# Reshaping a nanobody against a Toxocara canis Apple domain protein

The target, an Apple domain-containing protein from Toxocara canis (possibly a single domain of it): MCSAFASLLDCYNFYAGYYLLRSGNVIIPHVESVDSCLQKCANAEELYGFICRSVMVENKRNNCVLSKWDRLSRPDRFMRSNKFHINYYERICDLEQVCN

The starting nanobody: QVQLVESGGGLVQAGGSLRLSCAASRSISDFESVGWYRQAPGKQRELVADITSQGKTYYADSVKGRFTIARDNAKNTAYLQMNSLKPEDTAVYYCNALLEGGFLNQLWGQGTQVTVSS

Computed backbone of the complex, before any changes:
């Protein structure tokens, strides 16, 4: 059960400078904020037809990448970026714990 | 404009070997990664192997142990050594490079055919 005061970010673990190599399913350019990107992941089944497990945000352009994969499903693609300015957010709230 | 040119494809008997090359028109050390996809007729394109600017490699389970990716920064070329080839490896193989902004900024080669006869 999520509390009424939990932020959307509390449902994600944050990994600065990491990404899942070649594992993006939906790319949304120029999002307004990280929170907007995380919200699209939470709603991805309705919006895009897949269950989003992780998000990558490129800081320079605010590009939002939604992925159905995560470190558990693709451990060999979890990498520290050298050339990207990108951060990785991994979903930790399951469907029975989604806040309304 | 940066270009990628594949070479080294062809027809080979099952159990044989091929080496694919991907030559870039600029330094490949500037790319986040360089890799190979393949696409068989009627199938979706799949990632086969990748090597990052830091030298970390990835291989699809179907090729692990048989394929080796390497790069030669001096020649601006990435290589895919394909050993113990099987008929199911038959596909067009595409070189792909990730640049800054990677998910929206990547380059594709035109592809090279690999055909493995049984």
């Amino acid at each position: 059960m999520c509390s009424a005061f939990a932020s959307l970010l509390d449902c994600y673990n944050f990994y600065a400078g990491y990404y899942l190599l070649r594992s993006g399913n939906v790319i949304i350019p120029h999002v307004e904020s990280v929170d907007s990107c995380l919200q699209k992941c939470a709603n991805a089944e309705e919006l895009y037809g897949f269950i989003c497990r992780s998000v990558m945000v490129e800081n320079k352009r605010n590009n939002c990448v939604l992925s159905k994969w995560d470190r558990l499903s693709r451990p060999d693609r979890f990498m520290r970026s050298n050339k990207f300015h990108i951060n990785y957010y991994e979903r930790i709230c399951d469907l029975e714990q989604v806040c309304n | 404009q940066v270009q990628l040119v594949e070479s080294g494809g062809g027809l080979v008997q099952a159990g044989g070997s091929l080496r694919l090359s991907c030559a870039a028109s600029r330094s490949i050390s500037d790319f986040e990664s360089v890799g190979w996809y393949r696409q068989a007729p009627g199938k979706q394109r799949e990632l086969v192997a990748d090597i990052t600017s830091q030298g970390k490699t990835y291989y699809a389970d179907s090729v692990k142990g048989r394929f080796t990716i390497a790069r030669d920064n001096a020649k601006n070329t990435a290589y895919l050594q394909m050993n113990s080839l099987k008929p199911e490896d038959t596909a067009v193989y595409y070189c792909n490079a990730l640049l800054e902004g990677g998910f929206l900024n990547q380059l594709w080669g035109q592809g090279t055919q690999v055909t493995v006869s049984s």

Residues are numbered sequentially along each chain, not by an antibody scheme. All structures and binding effects were computed, and none was measured.

The site combined strands, loops and a short helical stretch of the target. In the starting model, target Arg22 lay among the nanobody's Ser33, Tyr37, Leu47, Asp50, Asn96 and Leu98. The nanobody's CDR2 loop reached target Asp76, Arg77 and Met79, while CDR3 covered a largely nonpolar patch including target Tyr19, Ile27, Met56 and Val65. Each trial applied swaps to the best nanobody so far, called the template.

## Trial 1: Ser33→Tyr

Ser33, in CDR1, hydrogen-bonded to target Arg22. For the tyrosine variant, predicted affinity declined sharply, and the template stayed. No reliable complex emerged, but a large ring probably did not fit the crowded space around that arginine.

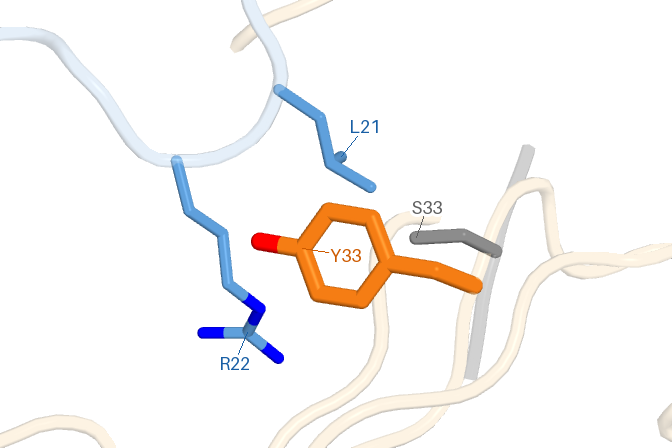
Ser33→Tyr, with the old side chain in gray, the new one in orange, and target Leu21 and Arg22 in blue. Throughout, dashed lines are the polar contacts of just the one model drawn; the text follows the consensus of the predictions, so the two can differ.

## Trial 2: Thr52→Phe, Glu100→Arg, Phe103→Asp

Thr52 in CDR2 rested on target Met79. In CDR3, Glu100 formed a salt bridge with target Lys60, and Phe103 covered the nonpolar patch. Binding was predicted to be much weaker, and the swaps were dropped. The variant could not be placed with confidence. A charge on the patch or an arginine near a lysine could each have hurt.

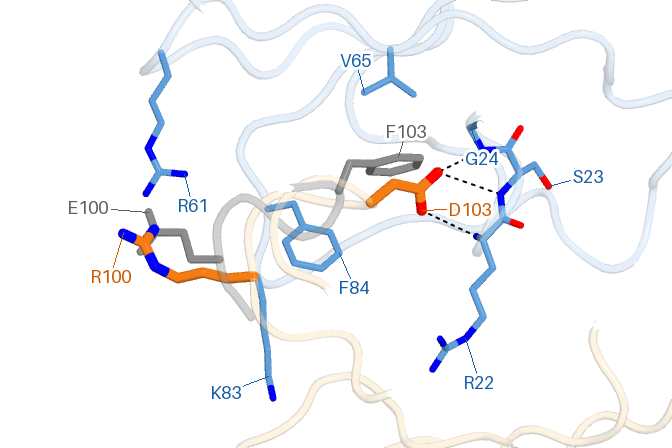
Phe103→Asp and Glu100→Arg, with target residues including Arg22, Arg61, Val65 and Phe84.

## Trial 3: Ser29→Tyr, Asp30→Glu, Phe103→Asn

In CDR1, Ser29's backbone hydrogen-bonded to target Lys83, which Asp30 only grazed. Phe103 lay on the patch. Modelled affinity came out about even with the template, which was retained. Tyr29 lost the hydrogen bond, and Asn103 touched only target Ile27. New contacts elsewhere, including a salt bridge from Asp50 to target Arg77, may have compensated.

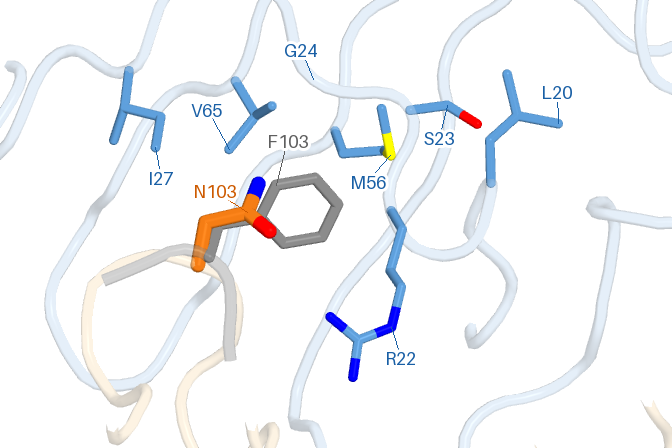
Phe103→Asn, with target residues including Gly24, Ile27, Met56 and Val65.

## Trial 4: Tyr58→Ile, Glu100→Gln

Tyr58 in CDR2 leaned on target Asp76 and Arg77, hydrogen-bonding to the latter, and Glu100 paired with target Lys60. Binding was expected to hold roughly steady, and the template stood. Ile58 met target Leu21 and Arg77, while Gln100 lay against target Lys83. Neither original polar contact seemed essential.

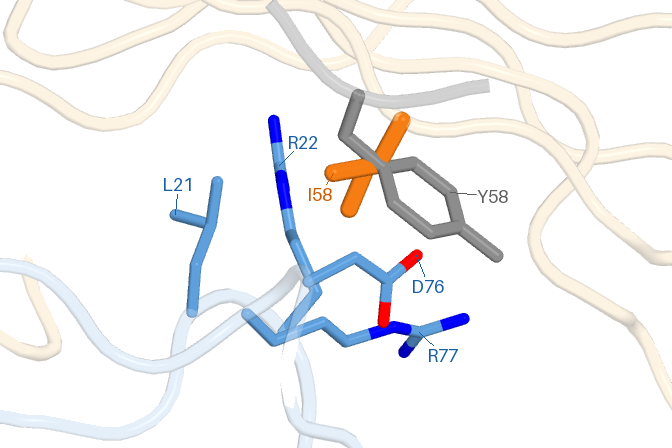
Tyr58→Ile, with target Leu21, Arg22, Asp76 and Arg77.

## Trial 5: Tyr58→Arg, Asn96→Trp, Phe103→Glu

Tyr58 contacted the target's helical stretch, Asn96 in CDR3 hydrogen-bonded to target Arg22, and Phe103 covered the patch. Predicted affinity fell steeply, and the variant was discarded. Its binding geometry was uncertain. Repulsion from target Arg77, crowding at target Arg22 and a buried charge were all plausible causes.

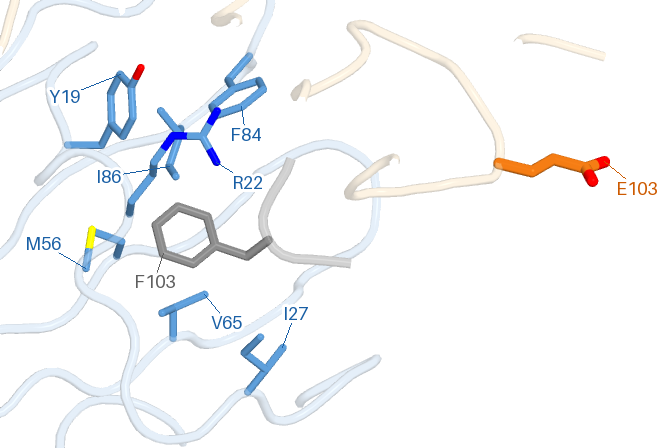
Phe103→Glu laid onto the template's pose, with target residues including Tyr19, Met56, Val65 and Phe84.

## Trial 6: Gly35→Ala, Gly101→Glu, Phe103→Tyr

Gly35 in CDR1 scarcely reached target Arg22, and Gly101 in CDR3 brushed target Glu58, Arg61 and Phe84. Phe103 sat on the patch without hydrogen bonds. The prediction was for improved binding, and this variant became the template.

Ala35 pressed against target Arg22, and Glu101's backbone bonded to target Arg61. Tyr103 nestled among target Tyr19, Met56, Val65, Phe84 and Ile86. It also hydrogen-bonded to the backbone of target Leu20 and, through its own backbone, to target Glu58. A hydroxyl-tipped ring plausibly suited a nonpolar surface edged by exposed backbone, though the swaps' contributions were not separated here.

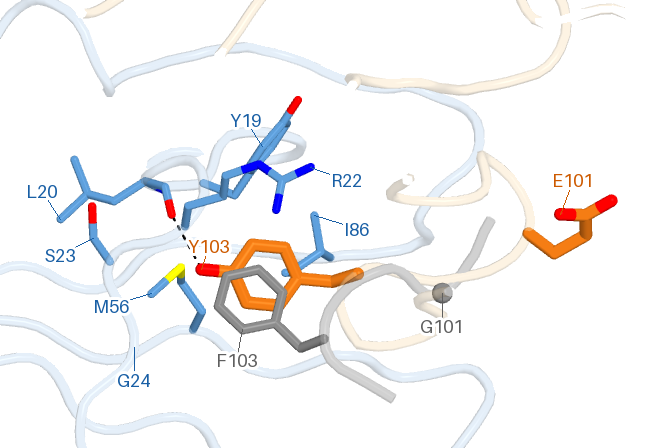
Phe103→Tyr and Gly101→Glu, with the old binder laid onto the new pose near target Tyr19, Leu20, Met56 and Ile86.

## Trial 7: Gly102→Glu

Gly102 in CDR3 made only glancing contact with target Glu58, Arg61 and Phe84. The variant's computed affinity came out behind, so the template was kept. Glu102 formed a salt bridge with target Arg61, but Tyr103 lost its backbone bond to target Glu58. Replacing a flexible glycine may have shifted this version of the loop at a cost the new bridge did not repay.

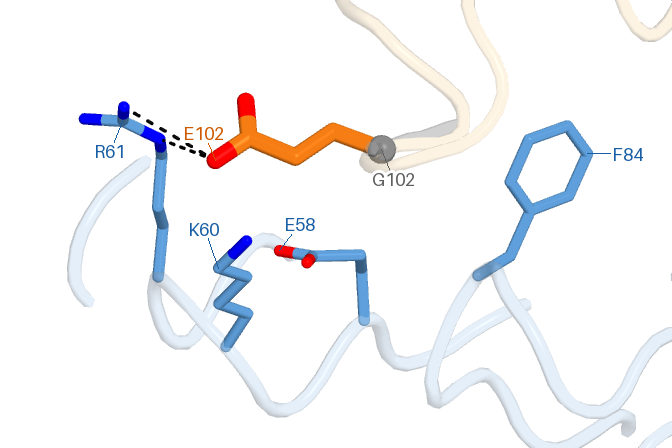
Gly102→Glu, with target Glu58, Lys60, Arg61 and Phe84.

## Trial 8: Asp50→Glu, Gly102→Leu, Tyr103→Ile

Asp50 in CDR2 formed salt bridges with target Arg22 and Arg77, Gly102 skimmed the surface, and Tyr103 occupied the patch. The model expected binding to fall greatly, and the swaps were set aside. With no dependable pose, the cause was unclear, though a longer acid, a bulkier loop and a missing ring could each have disturbed the fit.

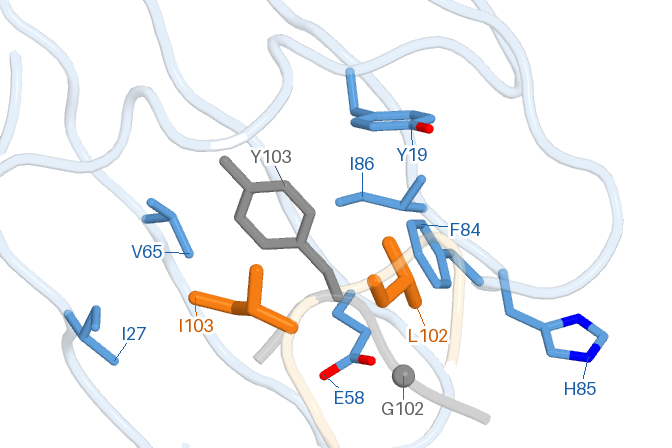
Tyr103→Ile and Gly102→Leu laid onto the template's pose, with target residues including Tyr19, Glu58, Val65 and Phe84.

## Trial 9: Leu98→Ile

In this template, Leu98 in CDR3 rested on target Phe84. For the isoleucine variant, predicted affinity improved, and the swap was carried forward. Ile98 touched both target Arg22 and Phe84. Elsewhere, Glu32 traded a hydrogen bond with target Tyr19 for a salt bridge with target Lys83. Leucine and isoleucine are isomers, so the gain probably came from shape, with the branch now nearer the backbone.

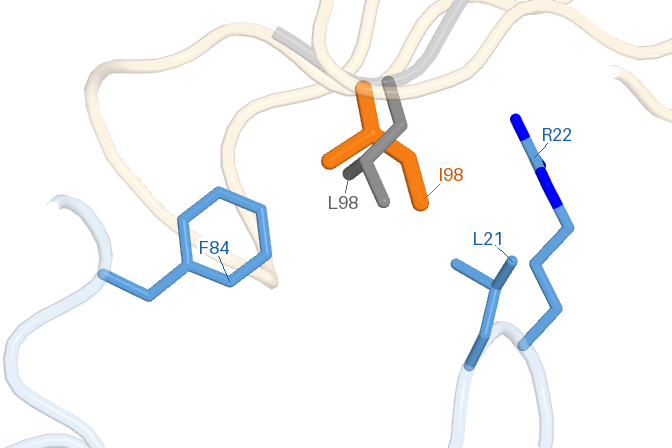
Leu98→Ile, with target Leu21, Arg22 and Phe84.

## Trial 10: Tyr58→Phe, Leu104→Thr

Tyr58 by now lay against only target Arg77, while Leu104 in CDR3 touched target Ile27, Asn63 and Val65. Binding was predicted to strengthen, and both swaps entered the template. Phe58 spread across target Leu21, Asp76, Arg77 and Met79. Thr104 stayed against target Ile27 and added hydrogen bonds to target Glu58 and Asn63. Broader ring packing, a better match to the patch's polar rim, or both could have been responsible.

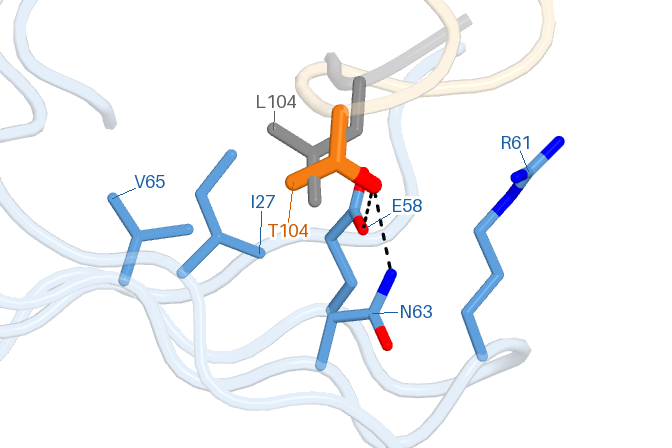
Leu104→Thr, with target Ile27, Glu58, Arg61, Asn63 and Val65.

## Trial 11: Ala97→Thr, Tyr103→Asn

Ala97 in CDR3 hardly met target Arg22, whereas Tyr103 both covered the patch and bonded to the target's backbone. Modelled affinity came out far behind, leaving the template unchanged. Thr97 remained marginal. Asn103 still hydrogen-bonded to the target's backbone but lost the ring's packing, suggesting that polar contacts alone were insufficient here, although Thr97 may have contributed.

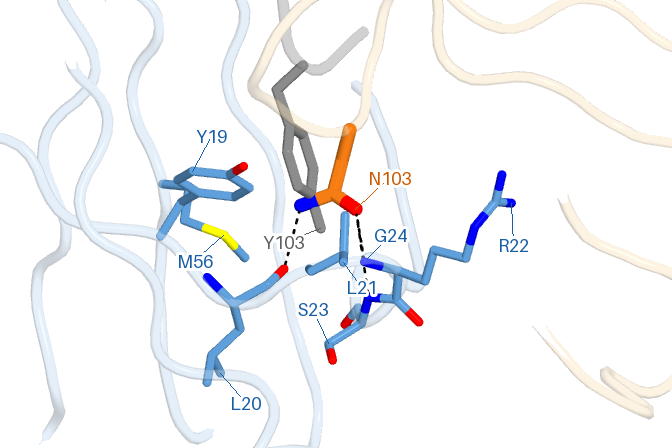
Tyr103→Asn, with target residues including Tyr19, Leu20, Arg22 and Ser23.

## Trial 12: Val34→Tyr, Leu99→Asp, Glu100→Ala, Gly102→Glu

Val34 in CDR1 grazed target Arg22. In CDR3, Leu99 and Gly102 brushed target Phe84, and Glu100 now paired with target Lys83. The model expected binding to rise, and all four swaps were adopted.

Tyr34, Asp99 and Ala100 made little contact. Glu102 formed salt bridges with target Lys60 and Arg61, despite lying near the like-charged target Glu58. The same swap had lowered predicted binding alone in trial 7, so its effect may have depended on the surrounding loop, or its companions may have outweighed it.

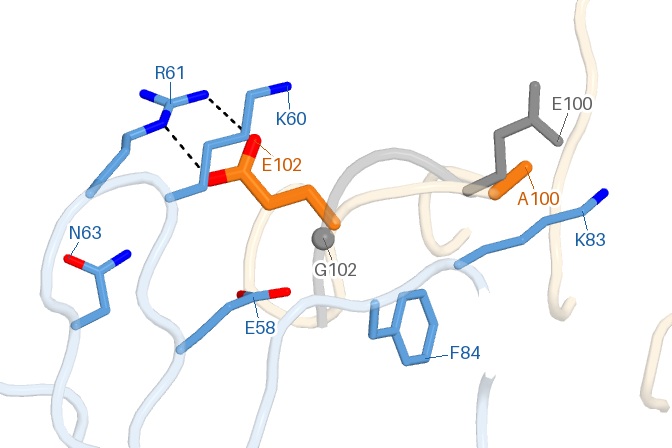
Gly102→Glu and Glu100→Ala, with target residues including Glu58, Lys60, Arg61 and Lys83.

## Trial 13: Ala97→Tyr, Tyr103→Ile, Gln106→Asp

Ala97 and Gln106 in CDR3 only skirted target Arg22, while Tyr103 held the patch. Predicted affinity declined sharply, and the template stayed. Ile103 kept target Tyr19, Phe84 and Ile86 but lost the remaining packing and its hydrogen bonds, and Thr104 stopped bonding to target Glu58. Isoleucine probably reached too little of the patch, though the other swaps could also have disturbed the loop.

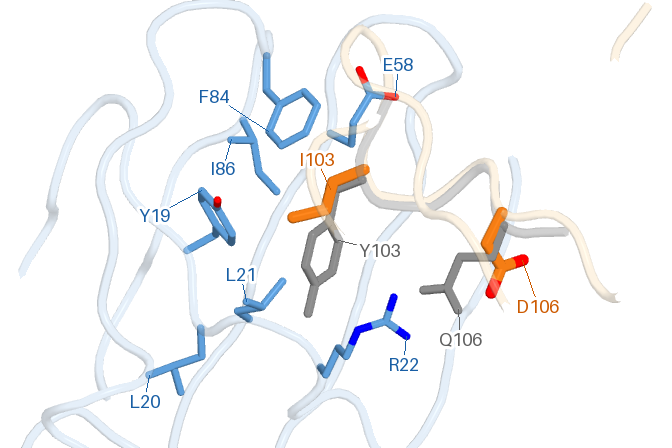
Tyr103→Ile and Gln106→Asp, with target residues including Tyr19, Glu58, Phe84 and Ile86.

## Trial 14: Asp99→Leu

Asp99 had only faint contact with target Phe84. Restoring leucine was predicted to weaken binding greatly, so aspartate remained. Leu99 was equally peripheral, and the small contact changes nearby did not explain the loss. Aspartate may have supported the loop's shape, or suited an exposed position better.

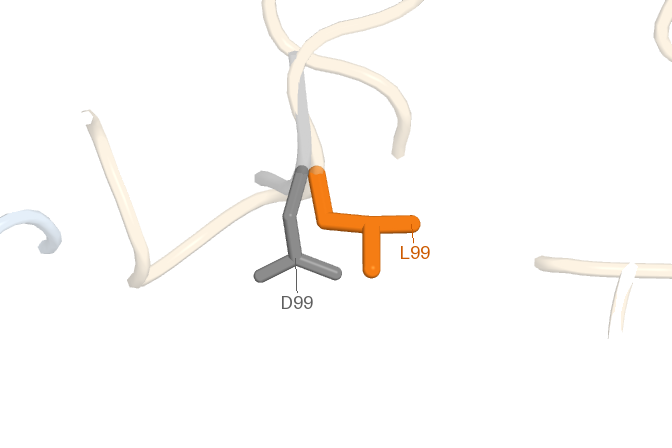
Asp99→Leu, with no target residue near enough to be drawn.

## Trial 15: Tyr103→Glu

Tyr103 spanned the patch and bonded to the backbone of target Leu20 and Arg22. The variant's computed affinity came out behind, and it was not kept. Glu103 retained some hydrogen bonding but packed against only target Tyr19 and Phe84, with its charge close to target Glu58. Reduced packing and repulsion were the likely costs.

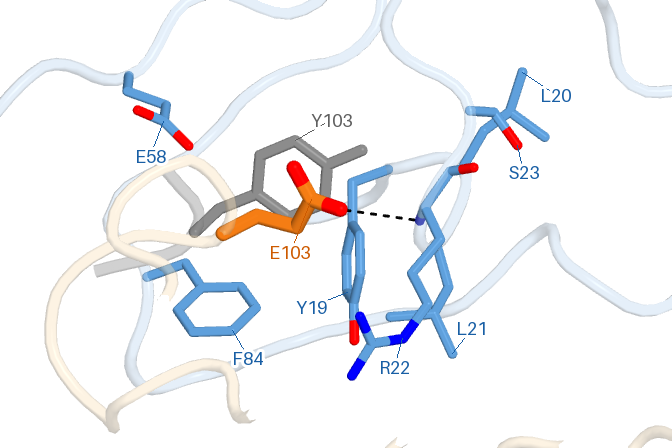
Tyr103→Glu, with target residues including Tyr19, Arg22, Glu58 and Phe84.

## Trial 16: Tyr34→Gln, Ile98→Val, Glu101→Asp, Tyr103→Phe

Tyr34 and Glu101 sat at the fringe of the interface, Ile98 touched target Arg22 and Phe84, and Tyr103 lay on the patch. Binding was expected to fall steeply, and the template stood. Val98 scarcely reached either partner. Phe103 preserved most of the ring contacts but made no hydrogen bonds. Several modest losses may have added up.

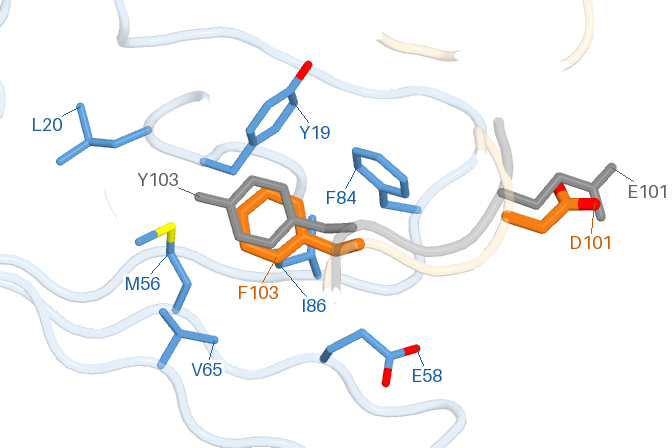
Tyr103→Phe and Glu101→Asp, with target residues including Tyr19, Leu20, Met56 and Glu58.

## The resulting design

The best design came from trial 12 and was predicted to bind far better than the start. It carried Val34→Tyr, Gly35→Ala, Tyr58→Phe, Leu98→Ile, Leu99→Asp, Glu100→Ala, Gly101→Glu, Gly102→Glu, Phe103→Tyr and Leu104→Thr, and its interface was modelled with confidence.

Its sequence: QVQLVESGGGLVQAGGSLRLSCAASRSISDFESYAWYRQAPGKQRELVADITSQGKTFYADSVKGRFTIARDNAKNTAYLQMNSLKPEDTAVYYCNAIDAEEYTNQLWGQGTQVTVSS

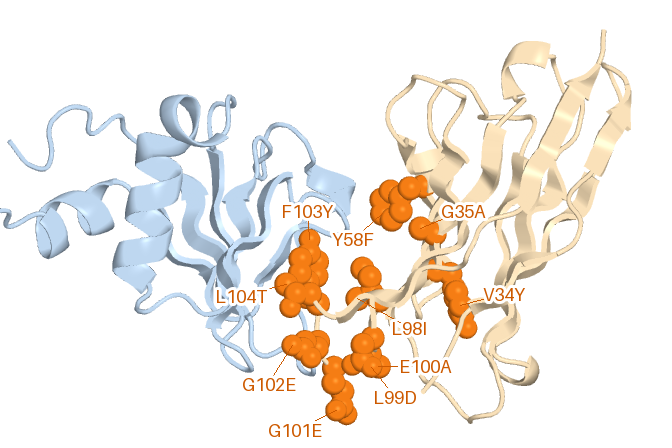
The final complex, with the target in pale blue, the nanobody in pale orange and the changed side chains as orange spheres.

## What this target wants from a binder

The predictions favored a snug, partly polar pocket for target Arg22, built from the nanobody's Ser33, Ala35, Tyr37, Leu47, Asp50, Asn96 and Ile98. Isoleucine did better than leucine at 98, and variants with bulky rings at 33 or 96 fared poorly, although the latter included other swaps.

On the nonpolar patch, they favored tyrosine at nanobody position 103, combining ring packing with hydrogen bonds to the target's backbone. Once it was installed, every variant replacing it fell behind, though only glutamate was tested alone. Phe58 against the target's helical stretch and Thr104 at the polar rim were favored as a pair.

The preference for acids in CDR3 was less straightforward. Glu102 complemented target Lys60 and Arg61 but appeared in an improved design only alongside other swaps, while Asp99 was strongly preferred to leucine despite hardly meeting the target. Overall, the predictions argued against crowding target Arg22, placing an acid on the nonpolar patch, and assuming that a loop residue with little contact is free to change.